The starting design was an antibody Fv modeled against the putative HTH-type transcriptional regulator ytcD, lying across a surface of helices, strands and loops.

Target: MSSRIRSRWSDKGLYFYLPVVGSYLNVSAMILTEGKTKQIDCIDQILPIRDALDVISGKWKVLILTSIMRDNRRFTEIQRSIPKINPKVLAKELKDMEEHQLIQRIVHEDNLGLIEYVATDYSRSLKNVMMELHNWGVNHRKQLLGK

Starting design: VH: EVQLQESGPSLVKPSQTLSLTCSVTGDSSNNDYMSWIRKFPGNKLEYMGYISGRGSGYYHPSLKSRISITRDTSKNQYYLQLNSVTTEDTATYYCASTELEVWGAGTTVTVSS VL: DIVLTQSPATLSVTPGDSVSLSCRASQSIRGFIHWYQQKSHESPRLLIKYASQLMSGIPSRFSGSGSGTDFTLSINSVETEDFGMYFCQQAPLVNKTFGGGTKLEIK

This is the structural model for those sequences.
Amino acid sequence: MSSRIRSRWSDKGLYFYLPVVGSYLNVSAMILTEGKTKQIDCIDQILPIRDALDVISGKWKVLILTSIMRDNRRFTEIQRSIPKINPKVLAKELKDMEEHQLIQRIVHEDNLGLIEYVATDYSRSLKNVMMELHNWGVNHRKQLLGK
Amino acid sequence: EVQLQESGPSLVKPSQTLSLTCSVTGDSSNNDYMSWIRKFPGNKLEYMGYISGRGSGYYHPSLKSRISITRDTSKNQYYLQLNSVTTEDTATYYCASTELEVWGAGTTVTVSS
Amino acid sequence: DIVLTQSPATLSVTPGDSVSLSCRASQSIRGFIHWYQQKSHESPRLLIKYASQLMSGIPSRFSGSGSGTDFTLSINSVETEDFGMYFCQQAPLVNKTFGGGTKLEIK
Repeated sequence: MSSRIRSRWSDKGLYFYLPVVGSYLNVSAMILTEGKTKQIDCIDQILPIRDALDVISGKWKVLILTSIMRDNRRFTEIQRSIPKINPKVLAKELKDMEEHQLIQRIVHEDNLGLIEYVATDYSRSLKNVMMELHNWGVNHRKQLLGK
Repeated sequence: EVQLQESGPSLVKPSQTLSLTCSVTGDSSNNDYMSWIRKFPGNKLEYMGYISGRGSGYYHPSLKSRISITRDTSKNQYYLQLNSVTTEDTATYYCASTELEVWGAGTTVTVSS
Repeated sequence: DIVLTQSPATLSVTPGDSVSLSCRASQSIRGFIHWYQQKSHESPRLLIKYASQLMSGIPSRFSGSGSGTDFTLSINSVETEDFGMYFCQQAPLVNKTFGGGTKLEIK
């Protein structure tokens, strides 16, 4: 796992900034002496899950990323591919996703300033995560609704 | 395990088009992004661009007017075309998979009269 | 464009020495940097992703560190198989750029 840089976000104790995630994490359990590894194991498992949820949570980011991975690169193409998203929300989400290193906004100066959004290598690493979430959701719906 | 192998001419004359093929063997079930990179004499590496799994590309701005990256999914092959070459295009050319984790062996192309 | 400056250009060492190779970015790239090794007549080999994530099969004598603009690849106790070129590569932009390389050679 990568090394960590510190800052504070939550009301709960000391957090540090993870550059690759672009958010703050609570890492309070790295001081080990002896005999206390069990709670540290729980915290070690929970904090990374929360980091992932902070990135992919919300109504729109997974849909926007999926659209861009399907080569919808222009704002209007992305908007058209996502039912009921308004342009103000899309613009806000695209800016946030760029700050989290999930996409890159490219301005083509030689083509009248054409703007395209492309997925980064970092965001493509989320593909397996999204696939497992899909698989779990399909099974969950089957168990609750019978298909 | 994915393996990549570049092929094409080793000598191209100035003003001609350089055409290279990247052949993929092993596991290729999901169409990954395929990148082209070249290494100049003097050990300078230059990223040339990629083609996505759905066929859209991205090209280095300095090459954008001359480069084409394409694919044939039925043959599991990817192609690089570089138009109007000069001696400055003399390099070893590599294809590489997503995040440049898997590289081909490379093919050396000399542009010379 | 993000420019990566590697130093030194050449590093001459005796096997068993410990060394550090520097890569400096022209603007912050946070931890989005990768390191490659290229030996003579071979293709580049990915050693480290995201500043410090050692790739599977790479010996533990290799490590990476840094964040922001200053990054280091460290080799603890250089072995004869480690001689060759080392490149850093910025990952945040789809227009990837590489450093000029550091040649690690036997003294």

All structures and binding effects here were computed, and none was tested experimentally. H: and L: mark the binder's heavy and light chains, numbered sequentially, while target residues have no prefix.

CDR-H2 met R70, D71, R73 and I106, and framework residue H:K64 reached H108 and D110. CDR-L3 ran along Q101, Q104 and V118. Both chains gathered around the helix bearing D121, Y122 and R124. Each step mutated the best design so far, called the parent.

Step 1 made H:Y33Q+H:S56I+H:T98Q+L:L93N. In the parent, H:Y33 lay against R124, H:T98 grazed it, H:S56 hydrogen-bonded to D71, and L:L93 rested on Q104. With these mutations introduced, binding was predicted to weaken. Both glutamines contacted R124 and L:N93 hydrogen-bonded to Q104, but H:I56 merely leaned on D71. The H:G57 bond to R73 and H:K64 bond to H108 also disappeared, so the polar losses probably outweighed the gains.

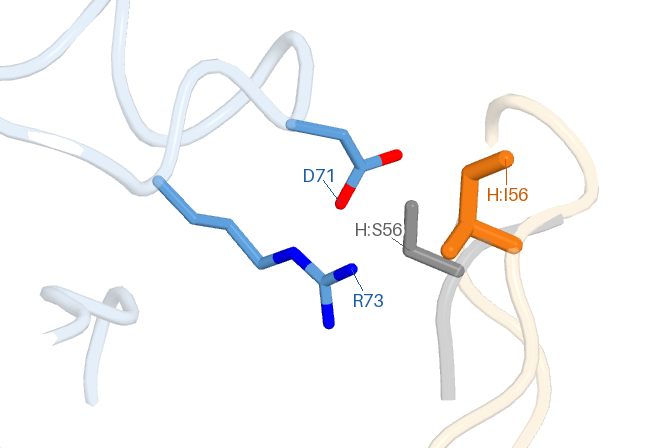
H:S56I beside D71 and R73, with the old side chain gray, the new one orange and target residues blue. Only one of the repeated predictions is pictured each time, with dashes for its possible hydrogen bonds; the text goes by what most predictions agree on, which may be fewer bonds.

Step 2 made H:Y58L+L:P92W, where the tyrosine had contacted I106 and the proline had a backbone hydrogen bond to Q101. The variant's predicted engagement with the target intensified, and it became the parent. L:W92 kept that bond and laid its broad ring against Q101, while H:L58 remained a hydrophobic partner for I106. L:V94 settled against Q104 and T120, although L:R30 lost its bond to the E99 backbone. Closer packing along CDR-L3 may explain the gain.

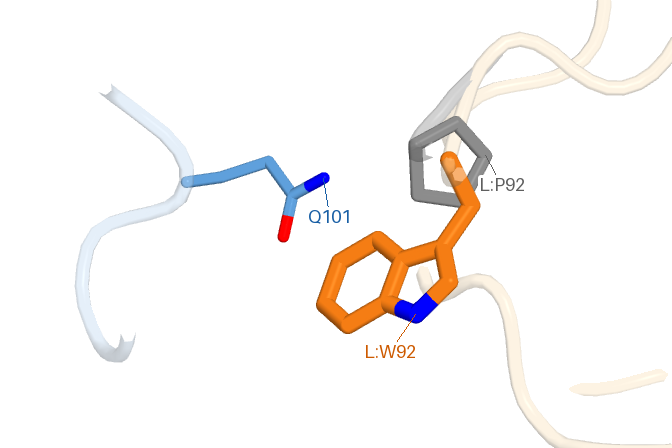
L:P92W beside Q101.

Step 3 changed H:Y33, which lay on R124, and L:W92, which covered Q101. The change was H:Y33D+L:W92V, and the predicted hold on the target was about the same, so the parent stayed. H:D33 formed a salt bridge with R124, H:Y50 bonded to R73, and L:R30 regained E99. L:V92 kept only the backbone bond to Q101. New polar contacts may have offset the lost packing.

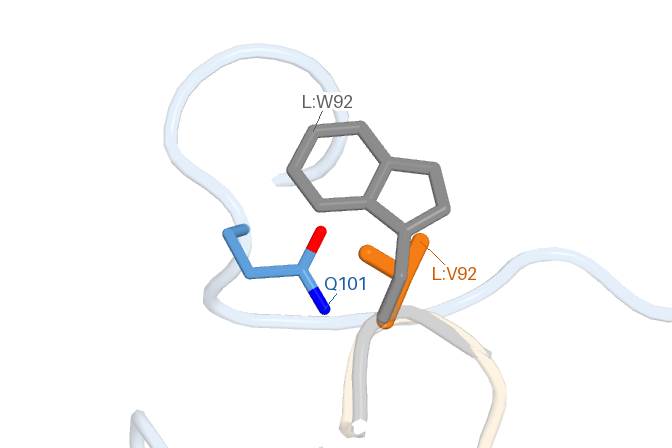
L:W92V beside Q101.

Step 4 made H:G55R+H:S56Y+L:Y50H+L:V94L. H:G55 had brushed D71, H:S56 had bonded to it, L:Y50 had contacted Y122, and L:V94 had nestled among Q104, V118 and T120. According to the prediction, the variant bound far worse than the parent. It could not be placed reliably, leaving the cause unknown, though larger side chains in CDR-H2 or at L:94 may have crowded the interface.

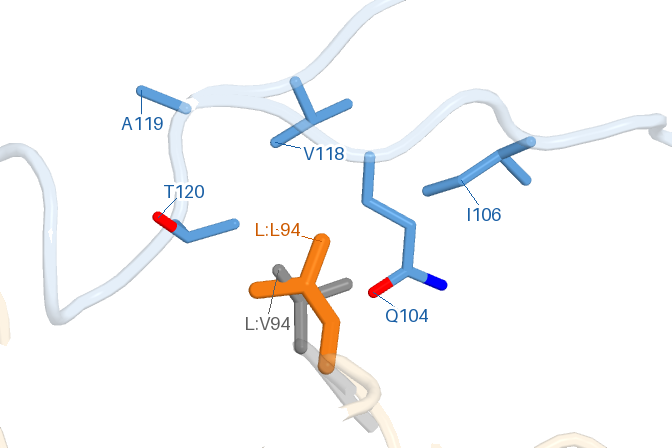
L:V94L among Q104, I106, V118, A119 and T120.

Step 5, H:E99R+L:Y50L, replaced residues that lay against D121 and Y122, respectively. Against the parent, the variant lost heavily on predicted affinity. An arginine near acidic D121 looked attractive on charge alone, but no dependable binding geometry emerged to show what either mutation did.

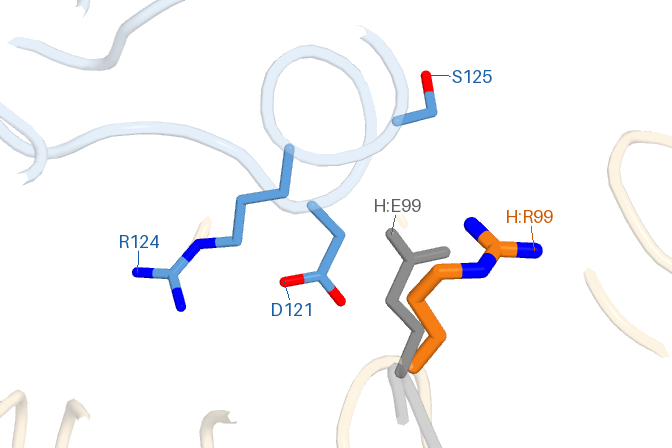
H:E99R overlaid on the parent's pose, with D121, R124 and S125.

Step 6 made H:S52K+H:R54P+H:G55R+L:R30K. H:S52 had hydrogen-bonded to D71, H:R54 had contacted R70 and D71, and H:G55 and L:R30 had skimmed D71 and E99, respectively. Relative to the parent, the set greatly weakened the predicted association. The complex was too uncertain to interpret, but a proline and two long side chains could have distorted the CDR-H2 turn.

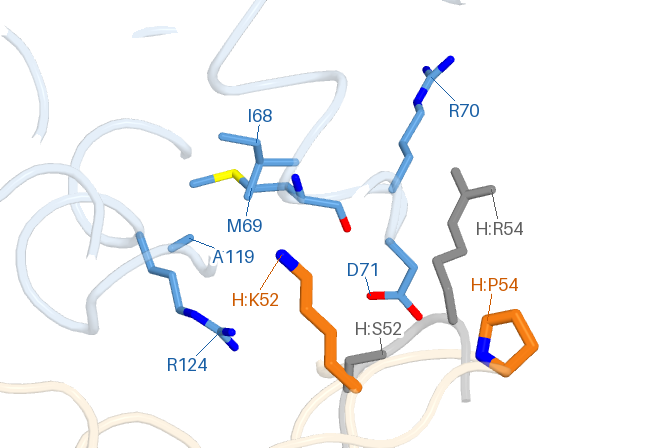
H:S52K+H:R54P overlaid on the parent's pose, near M69, R70, D71 and R124.

Step 7 made H:S56K+H:G57A+L:Q53E+L:L93N. H:S56 had bonded to D71, H:G57 had a backbone bond to R73, L:L93 had touched Q104, and L:Q53 had no regular partner. With these mutations introduced, binding was predicted to improve, and the variant became the parent. H:K56 lay along D71 and R73, with backbone bonds to both. H:A57 and L:N93 preserved their predecessors' contacts, and L:R30 again bonded to the E99 backbone. A long, positive side chain plausibly suited the area around acidic D71 and E77, though its contribution was not isolated.

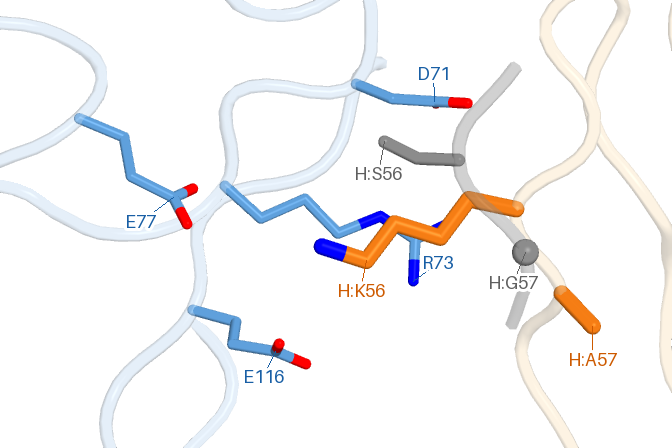
H:S56K+H:G57A with D71, R73, E77 and E116.

Step 8 made H:Y33W+H:Y50W+H:L58H+L:R30I. H:Y33 had rested on R124, H:Y50 had grazed R73 and V118, H:L58 had met I106, and L:R30 had bonded to E99. The variant's predicted engagement faded sharply. No trustworthy arrangement was found, so crowding by the tryptophans and a poorer match to I106 remained only possibilities.

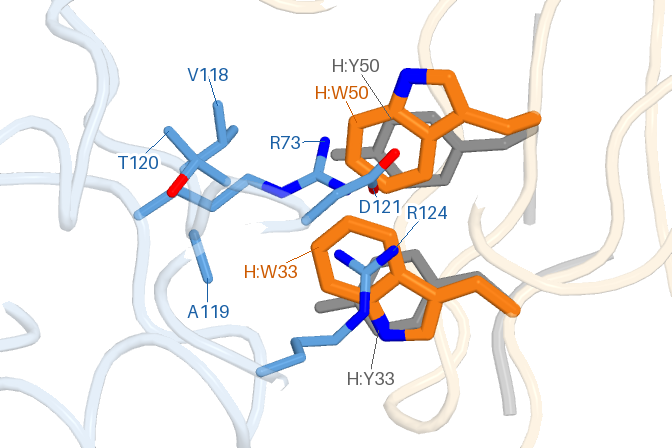
H:Y33W+H:Y50W overlaid on the parent's pose, near R73, V118, D121 and R124.

Step 9 altered H:R54 and H:G55 beside D71, H:L58 on I106, and L:F32 on Q101 and Y122. The change was H:R54F+H:G55Y+H:L58P+L:F32P, and the predicted hold was far looser. No contacts could be assigned with confidence. Proline restricts the backbone and removes its amide hydrogen, so loops in both chains may have lost their shape.

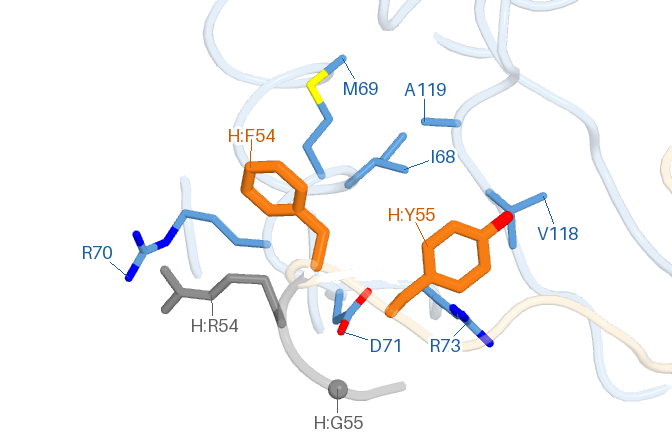
H:R54F+H:G55Y overlaid on the parent's pose, near M69, R70, D71 and R73.

Step 10, H:D32L+H:Y50L, replaced residues with only glancing contacts, H:D32 with K127 and H:Y50 with R73 and V118. According to the prediction, the variant bound worse than the parent. Neither leucine engaged the target consistently, although H:L58 gained V118. Even loosely placed polar groups may have been useful near these basic target residues.

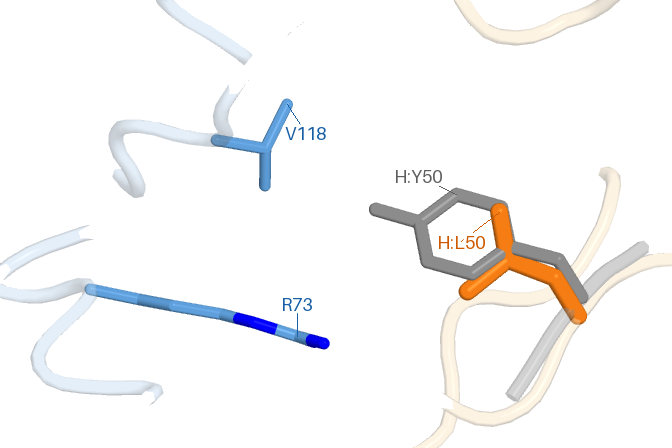
H:Y50L with R73 and V118.

Step 11 made H:K56D+H:L58W+L:R30I+L:V94S. H:K56 had spanned D71 and R73, H:L58 had met I106, L:R30 had bonded to E99, and L:V94 had contacted Q104 and V118. Against the parent, the variant lost by a wide margin on predicted affinity. Its placement was unresolved, but aspartate could have been repelled by D71 and E77, and serine offered V118 little hydrophobic surface.

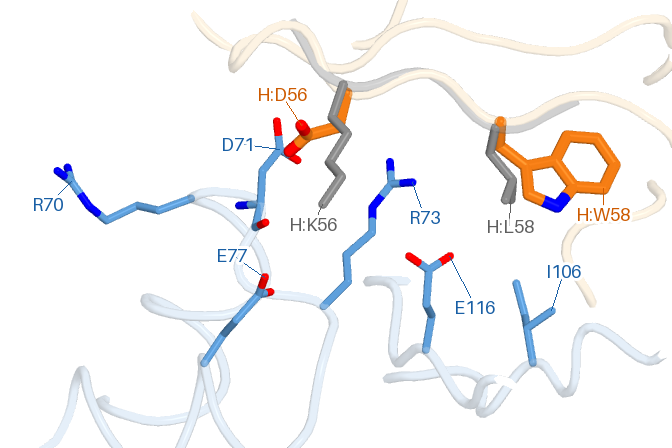
H:K56D+H:L58W overlaid on the parent's pose, near D71, R73, E77 and I106.

Step 12 made H:Y33E+H:Y50V+H:S52H+L:F32Q. H:Y33 had lain on R124, H:Y50 had brushed R73 and V118, H:S52 had bonded to D71, and L:F32 had covered Q101 and Y122. Relative to the parent, the set greatly weakened the modeled association. H:H52 bonded to R124 instead, L:Q32 retained only Y122, and H:E33 and H:V50 lacked stable partners. L:A91 gained D121, but H:L58, H:E99 and L:R30 lost contacts, suggesting that the whole binder had shifted.

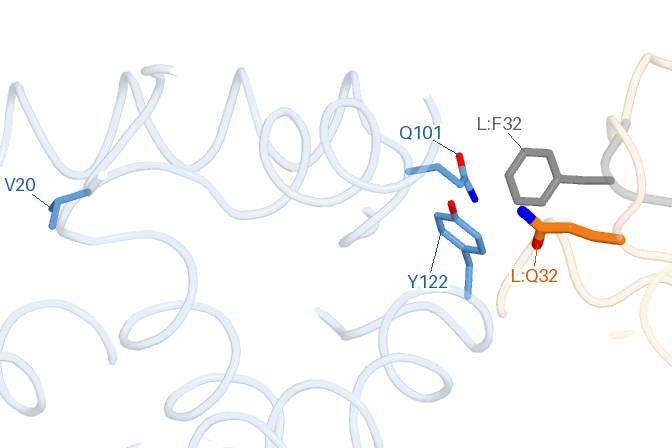
L:F32Q with V20, Q101 and Y122.

Step 13 made H:R54Q+H:G55S+L:F32Y+L:K96Y. H:R54 had touched D71 and like-charged R70, H:G55 had skimmed D71, L:F32 had met Q101 and Y122, and L:K96 had formed a salt bridge with D121. With these mutations introduced, binding was predicted to weaken severely. No reliable complex remained to explain this, though removing the charge paired with D121 was a plausible contributor.

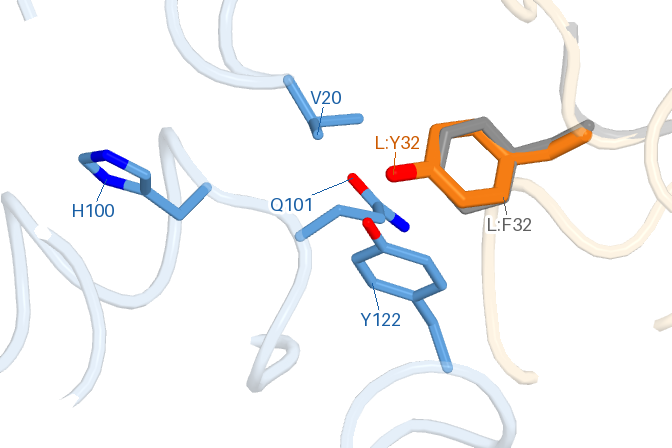
L:F32Y overlaid on the parent's pose, with V20, H100, Q101 and Y122.

Step 14 made H:Y50T+L:V94Y. H:Y50 had grazed R73 and V118, while L:V94 had fitted against Q104 and V118. The variant's expected engagement faded steeply. L:Y94 kept the backbone bond to Q104, but its ring lay on I106 instead. H:T50 made no lasting contact, and H:L58 picked up V118. The tyrosine was perhaps too large for valine's niche, and shortening H:50 may have added to the cost.

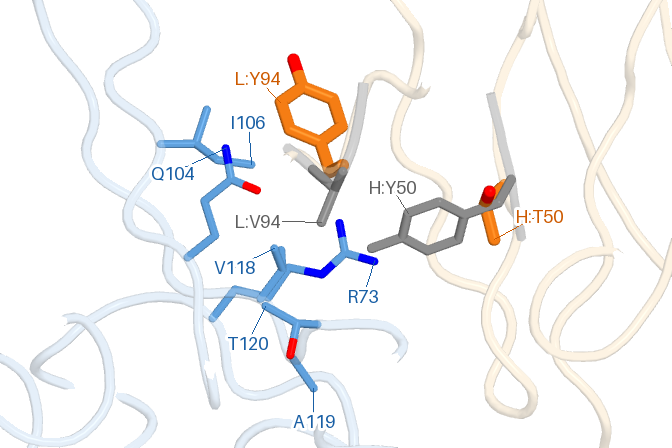
L:V94Y+H:Y50T near R73, Q104, I106, V118 and T120.

Step 15 altered L:Y50, which rested on Y122, and three residues without consistent target contacts. The change was H:M34W+H:G53S+L:Y50K+L:N95L, and the predicted hold was tighter, making this variant the parent. None of the new side chains engaged the target steadily, and H:R54 left D71. However, H:D32 now formed a salt bridge with R124, and H:Y33 hydrogen-bonded to D121. The benefit seemed indirect, perhaps through a repositioned CDR-H1, and could not be assigned to one mutation.

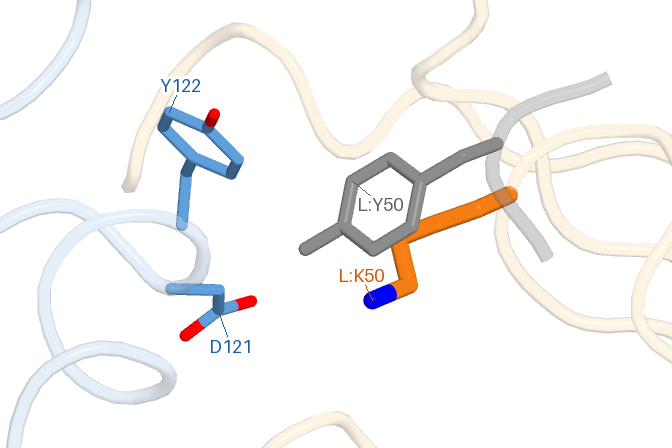
L:Y50K with D121 and Y122.

Step 16 made H:A57I+H:T98F+L:F32D+L:N93D. H:A57 had a backbone bond to R73, H:T98 had contacted R124, L:F32 had covered Q101 and Y122, and L:N93 had bonded to Q104. According to the prediction, the variant bound far worse than the parent. Its contacts could not be established. Extra heavy-chain bulk or the exchange of an aromatic ring for a charge might have been responsible.

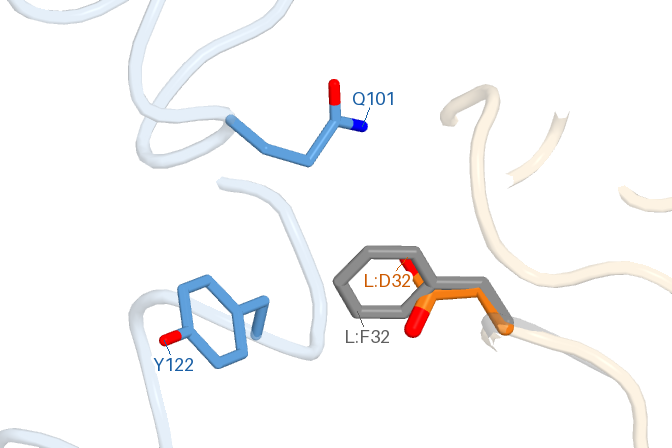
L:F32D overlaid on the parent's pose, with Q101 and Y122.

Step 17 made H:A57Y+L:K96Y, where the alanine had a backbone bond to R73 and the lysine a salt bridge with D121. Against the parent, the variant lost heavily on computed affinity. H:Y57 kept its bond, and L:Y96 lay against D121 with a neutral hydrogen bond. H:D32 also lost its salt bridges to R124 and K127, so reduced charge pairing along this helix probably drove the decline.

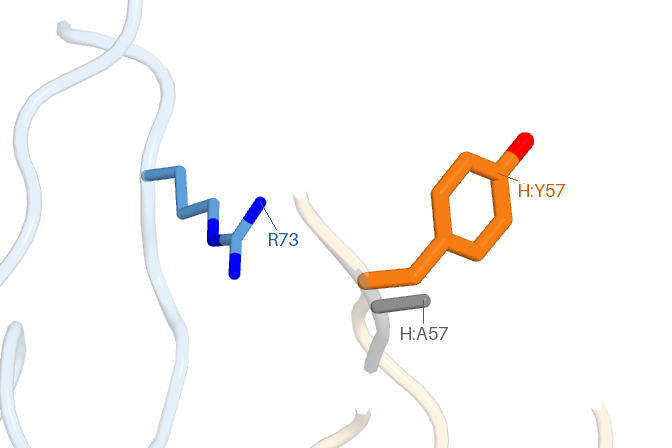
H:A57Y beside R73.

The best design was the one from step 15, predicted to bind far better than the start. It carried H:M34W+H:G53S+H:S56K+H:G57A+H:Y58L and L:Y50K+L:Q53E+L:P92W+L:L93N+L:N95L, accumulated in steps 2, 7 and 15, and its interface was modeled with confidence.

Final design: VH: EVQLQESGPSLVKPSQTLSLTCSVTGDSSNNDYWSWIRKFPGNKLEYMGYISSRGKALYHPSLKSRISITRDTSKNQYYLQLNSVTTEDTATYYCASTELEVWGAGTTVTVSS VL: DIVLTQSPATLSVTPGDSVSLSCRASQSIRGFIHWYQQKSHESPRLLIKKASELMSGIPSRFSGSGSGTDFTLSINSVETEDFGMYFCQQAWNVLKTFGGGTKLEIK

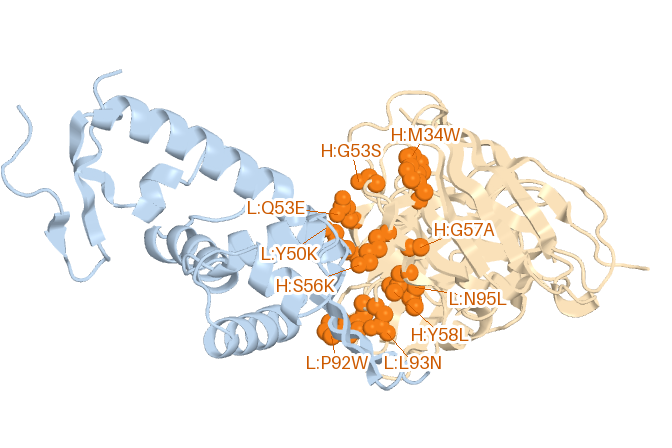
The final complex, with the target pale blue, the binder pale orange and side chains that differ from the start as orange spheres.

Because mutations came in groups, the preferences at individual positions were inferences. Along the target helix, the predictions favored complementary charges, with acidic H:D32 facing R124 and K127 and basic L:K96 facing D121, supported by H:Y33 and H:T98. In CDR-H2 they favored a small hydrogen-bonding H:S52 at D71, a long H:K56 reaching a salt bridge with E77, a small H:A57 bonded to R73 through the backbone, and a hydrophobic H:L58 on I106. H:K64 retained H108 and D110. On the light chain, the preferred arrangement put the L:F32 ring on Q101 and Y122, polar L:N93 on Q104, and compact L:V94 among Q104, V118 and T120. L:W92 covered Q101, although valine served about equally when paired with H:Y33D.

The predictions disfavored every combination that replaced H:Y50, H:S52, H:R54, H:G55, L:F32, L:V94 or L:K96, as well as those with an acid at H:56, bulk at H:57 or new prolines in the contact loops. They favored keeping those residues and the backbone bonds to R73, Q101 and Q104 while varying nearby positions, including ones with no direct hold on the target.